The starting design is a nanobody modelled against a bacterial PIN domain-containing protein, with all three CDR loops resting on a mostly helical surface.

Target: MTDYVLDASAVLAVIQEEPGAERIEAHLDTGCISAVNLAEVVGKLQDRGLGDNEIDELIALLDLDTRILDKDGAVFMGKLRQSTKVAGLSLGDRACLALAHSLGATAITMDRAWKDLEIGVAIEVAR

Starting nanobody: QVQLQESGGGLVQAGGSLRLSCAASGNTLSRYYIGWYRQAPGKEREFVAAITGGGSTVYADSVKGRFTISRDNAKNTVYLQMNSLKPEDTAVYYCASAVKTYWGQGTQVTVSS

Numbering runs sequentially along each chain, without an antibody scheme. The binder's Tyr32, Tyr33, Thr52 and Val99 cover a hydrophobic patch that includes target Ile15, Leu50, Leu61 and Leu62. Around it, the binder makes polar contacts with target Glu17, Glu25, Arg48 and Glu54.

All structures and binding effects here are computed and await experimental testing. Each variant is compared with the baseline, the best design so far, and its changes carry forward only if it does better.

## Position 53

Q: What does Gly53 to Met do in the binder's CDR2?

A: It is predicted to impair binding. Glycine only grazes target Leu61, and the variant has no reliable bound model to show how methionine fits.

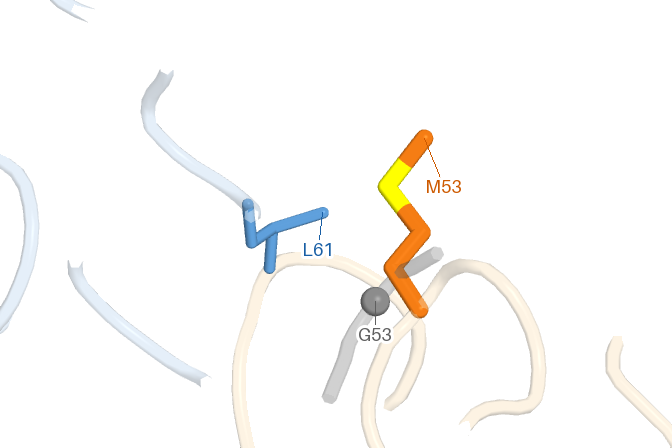
Gly53 to Met beside target Leu61, with the old residue gray, the new orange and the target blue. Here and below, any dashes link polar atoms that lie close in one sampled model; a bond that most other predictions lack is treated as absent in the text.

## Positions 31, 52 and 100

Q: How do Arg31 to Lys, Thr52 to Ile and Lys100 to Pro fare together?

A: They are predicted to impair binding greatly. In the baseline, Arg31 forms a salt bridge with target Glu25, Thr52 touches target Glu57 and Leu61, and Lys100 hydrogen-bonds to target Arg48's backbone. The variant cannot be placed confidently, and no single change can be blamed.

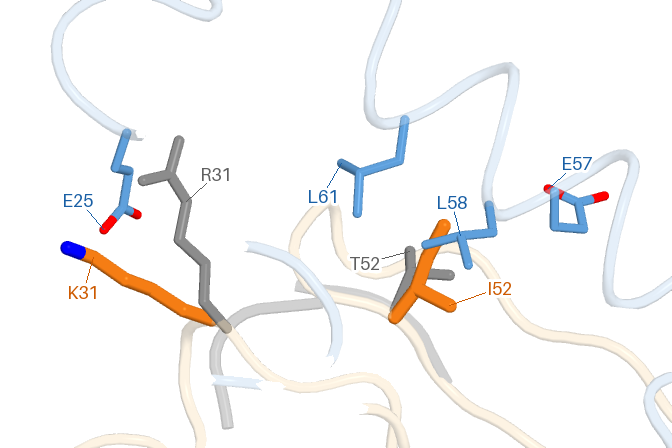
Thr52 to Ile and Arg31 to Lys, overlaid on the baseline pose near target Glu25, Glu57 and Leu61.

## Position 56

Q: What about Ser56 to Asn in CDR2?

A: Predicted binding is sharply impaired. Serine only brushes target Glu57, a marginal contact that does not explain the loss.

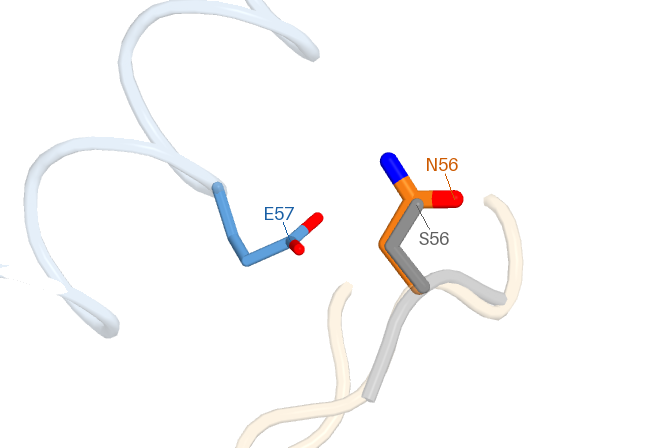
Ser56 to Asn, overlaid on the baseline pose beside target Glu57.

## Positions 56, 58 and 99

Q: What if Ser56 to Asn joins Val58 to Glu and Val99 to Trp?

A: The combination is predicted to impair binding severely. Binder Val58 lies against target Asn53 and Glu57, and Val99 against target Ile15 and Leu50. No dependable pose emerges. Charge repulsion and crowding are plausible, but Asn56 is already damaging alone.

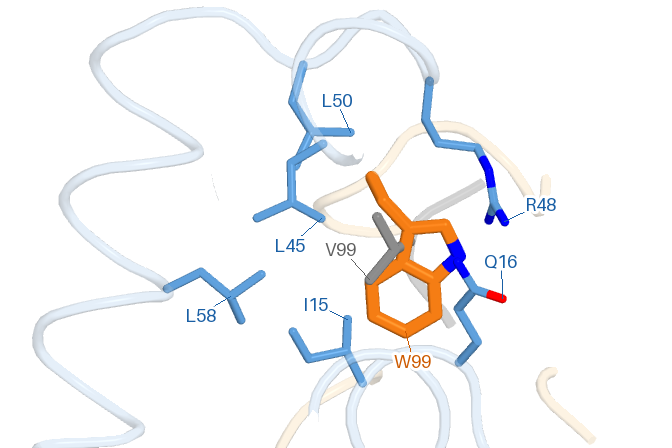
Val99 to Trp among target Ile15, Arg48 and Leu50.

## Position 101

Q: How does CDR3 respond to Thr101 to Glu?

A: The change is predicted to impair binding greatly. Threonine hydrogen-bonds to target Arg48. Glutamate could in principle pair with that arginine, but no convincing complex results, suggesting that geometry matters as well as charge.

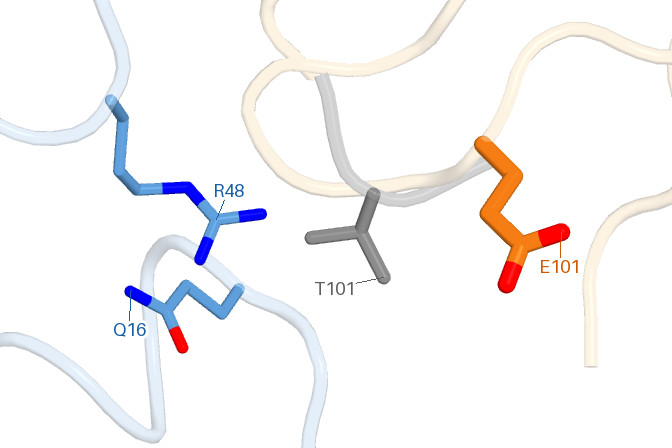
Thr101 to Glu, overlaid on the baseline pose near target Gln16 and Arg48.

## Position 31

Q: What follows from Arg31 to Leu in CDR1?

A: A large impairment of binding is predicted. Leucine cannot replace arginine's salt bridge to target Glu25, a likely cause, although the variant's placement is uncertain.

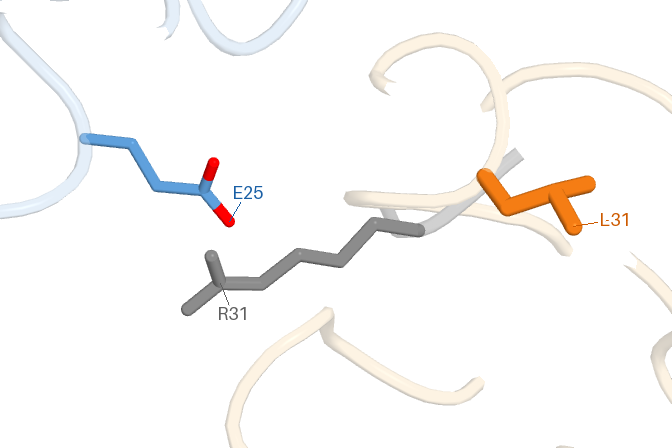
Arg31 to Leu beside target Glu25.

## Position 54

Q: What does Gly54 to Met do in CDR2?

A: It is predicted to impair binding. This glycine makes only glancing contact with target Leu61. Methionine may restrict the loop's shape, but its contacts remain unresolved.

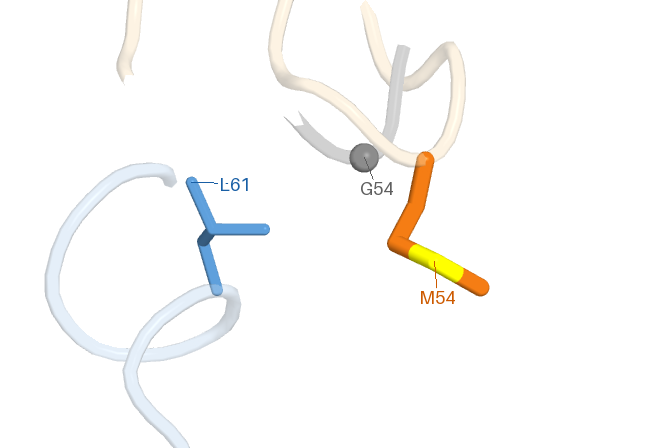
Gly54 to Met beside target Leu61.

## Position 52

Q: How does Thr52 to Ile fare alone?

A: It is predicted to improve binding greatly and enters the baseline. In CDR2, threonine touches target Glu57 and Leu61, whereas isoleucine meets target Glu54, Glu57 and Leu58. Its larger nonpolar surface probably suits the leucine and the glutamates' carbon stems.

Elsewhere, binder Tyr32 trades target Leu61 for Glu25, Thr101 gains a hydrogen bond to target Gln16's backbone, and binder Tyr37 loses its bond to target Glu54. The earlier loss involving Ile52 therefore seems to depend on the accompanying changes.

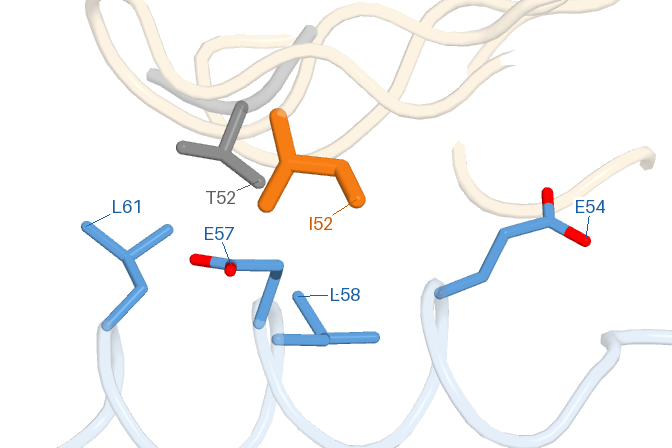
Thr52 to Ile among target Glu54, Glu57, Leu58 and Leu61.

## Position 53 again

Q: With Ile52 in place, what does Gly53 to Met do?

A: It is predicted to impair binding strongly. Glycine still just reaches target Leu61, and methionine again leaves no trustworthy pose to interpret.

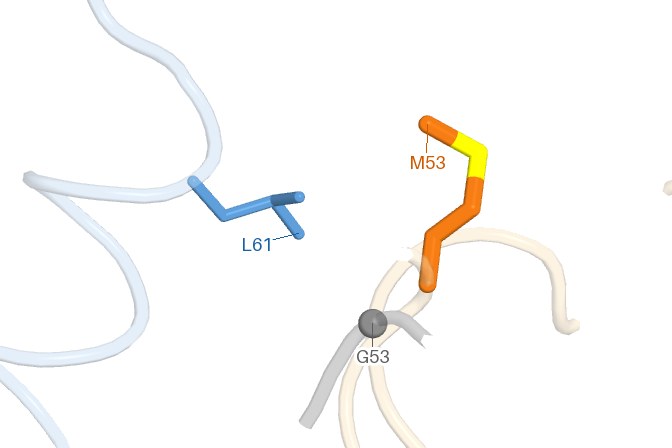
Gly53 to Met near target Leu61.

## Positions 30, 32 and 56

Q: What comes of Ser30 to Arg, Tyr32 to Phe and Ser56 to Arg?

A: Together they are predicted to impair binding greatly. The original residues hydrogen-bond to target Glu17, Glu25 and Glu57, respectively. All three bonds disappear, and the arginines pair with target Glu22 and Asp29 instead.

Binder Phe32 stays against target Val14 and Leu62, but binder Arg31 loses its salt bridge and Val99 its backbone hydrogen bond. The new charge pairs apparently cannot compensate.

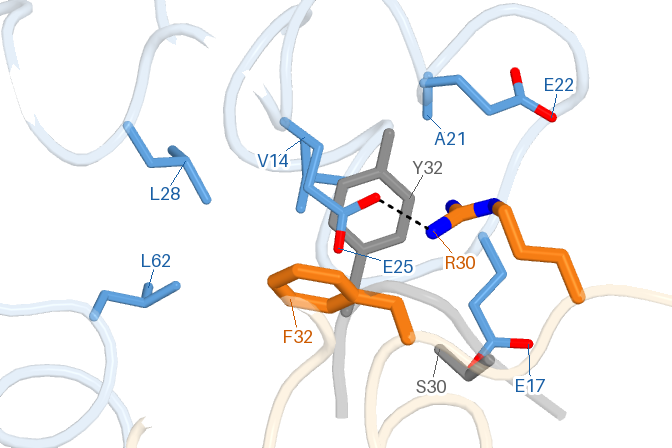
Tyr32 to Phe and Ser30 to Arg near target Val14, Glu17, Glu22 and Glu25, with the old binder overlaid on the new pose.

## Positions 53, 58 and 100

Q: What comes of Gly53 to Met, Val58 to Leu and Lys100 to Leu?

A: This variant is predicted to improve binding, and all three changes join Ile52 in the baseline. Met53 now rests on target Leu61 and Leu62. Binder Leu58 keeps valine's contact with target Glu54 but drops Asn53. Binder Leu100 exchanges lysine's hydrogen bond to target Arg48's backbone for packing against target Gly49 and Leu50.

Added hydrophobic contact may outweigh the hydrogen bonds lost here and at binder Tyr33 and Thr101. Met53 alone fares poorly twice, so its fit seems to depend on its companions, and no change earns separate credit.

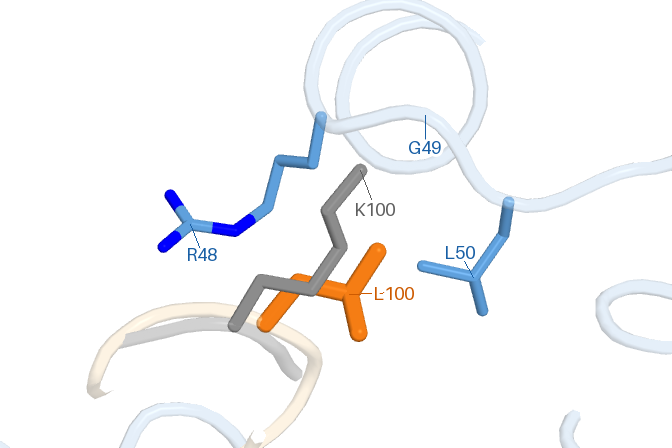
Lys100 to Leu beside target Arg48, Gly49 and Leu50.

## Position 33

Q: How does CDR1 respond to Tyr33 to Leu?

A: Predicted binding is heavily impaired. Tyrosine spans target Leu50 and Glu54. The shorter leucine may not cover both, though its position is uncertain.

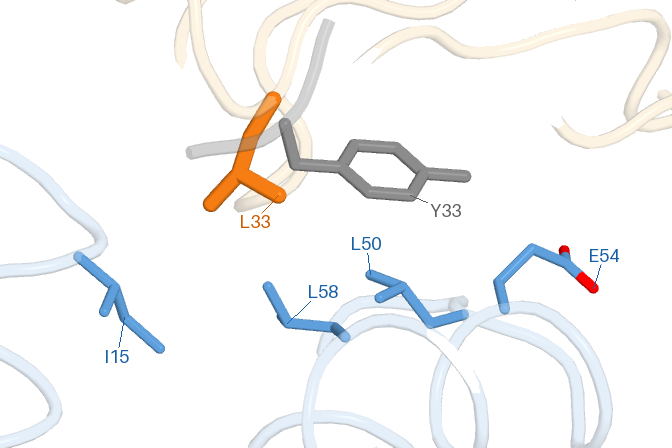
Tyr33 to Leu, overlaid on the baseline pose near target Leu50 and Glu54.

## Positions 30, 31 and 33

Q: What about Ser30 to Ile, Arg31 to His and Tyr33 to Asn?

A: These are predicted to impair binding severely. The original residues supply hydrogen bonds to target Glu17, the salt bridge to Glu25 and packing against Leu50 and Glu54. Several may be lost, but no reliable model shows which.

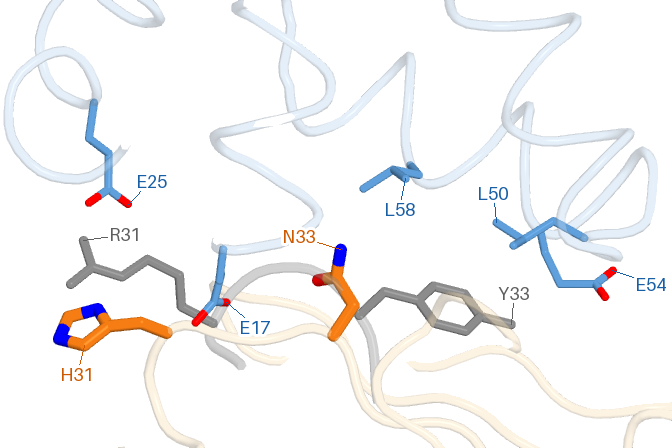
Tyr33 to Asn and Arg31 to His, overlaid on the baseline pose near target Glu17, Glu25, Leu50 and Glu54.

## Position 101 again

Q: What does Thr101 to Asn do?

A: It is predicted to impair binding greatly. Threonine's hydrogen bond to target Arg48 gives way to one with target Gln16's backbone. Binder Tyr33 gains a bond to target Glu54 but leaves Leu50. Taken with the glutamate result, this suggests that threonine's compact shape suits the arginine contact.

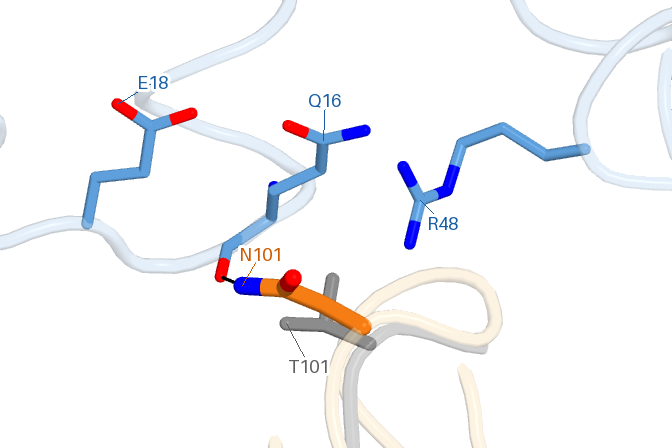
Thr101 to Asn near target Gln16 and Arg48.

## Position 100

Q: How does Leu100 to Phe fare in CDR3?

A: A large impairment of binding is predicted. Phenylalanine keeps leucine's contacts with target Gly49 and Leu50 and adds Arg48, while hydrogen bonds appear elsewhere. These gains leave the result unexplained.

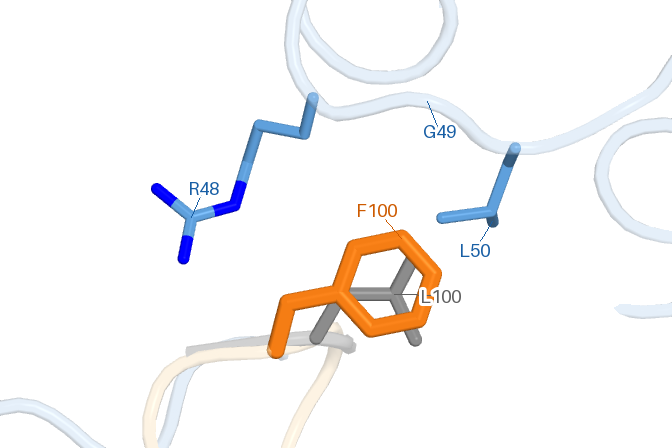
Leu100 to Phe beside target Arg48, Gly49 and Leu50.

## Positions 33, 100 and 101

Q: What happens with Tyr33 to Leu, Leu100 to Arg and Thr101 to Asn?

A: The set is predicted to impair binding greatly. It replaces two residues touching target Leu50 and one bonded to target Arg48, and yields no dependable pose. Binder Leu33 and Asn101 each do harm alone, so Arg100's effect is unknown.

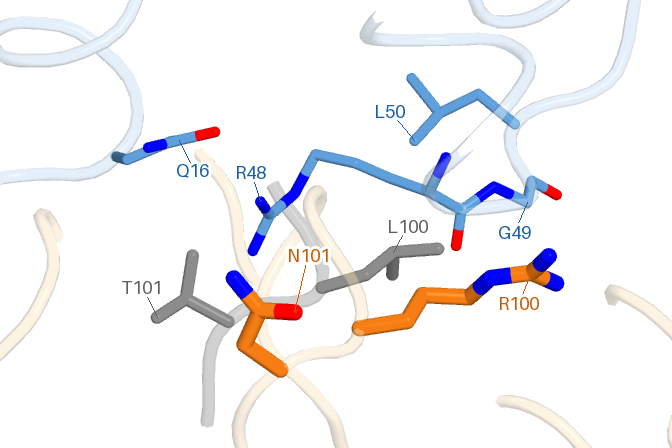
Leu100 to Arg and Thr101 to Asn, overlaid on the baseline pose near target Gln16, Arg48 and Leu50.

## What the target wants

The best design carries Thr52 to Ile, Gly53 to Met, Val58 to Leu and Lys100 to Leu, and is predicted to bind far better than the start, with a confidently modelled interface.

Final nanobody: QVQLQESGGGLVQAGGSLRLSCAASGNTLSRYYIGWYRQAPGKEREFVAAIIMGGSTLYADSVKGRFTISRDNAKNTVYLQMNSLKPEDTAVYYCASAVLTYWGQGTQVTVSS

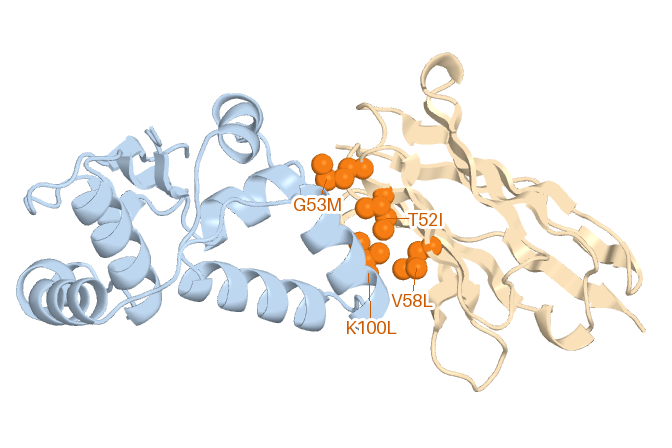
The final complex, with the target pale blue, the binder pale orange and changed side chains as orange spheres.

The predictions favor hydrophobic side chains against the target's leucines, most clearly binder Ile52. Binder Met53, Leu58 and Leu100 are supported only as a set, while Tyr32, Tyr33 and Val99 provide much of the other packing.

They also favor keeping the binder's polar contacts: positively charged Arg31 for target Glu25, and the small hydroxyl side chains of Ser30, Ser56 and Thr101 for target Glu17, Glu57 and Arg48, respectively. In the binder, they disfavor leucine at 31 or 33, methionine introduced alone at 53 or 54, larger polar residues at 56 or 101, and phenylalanine at 100.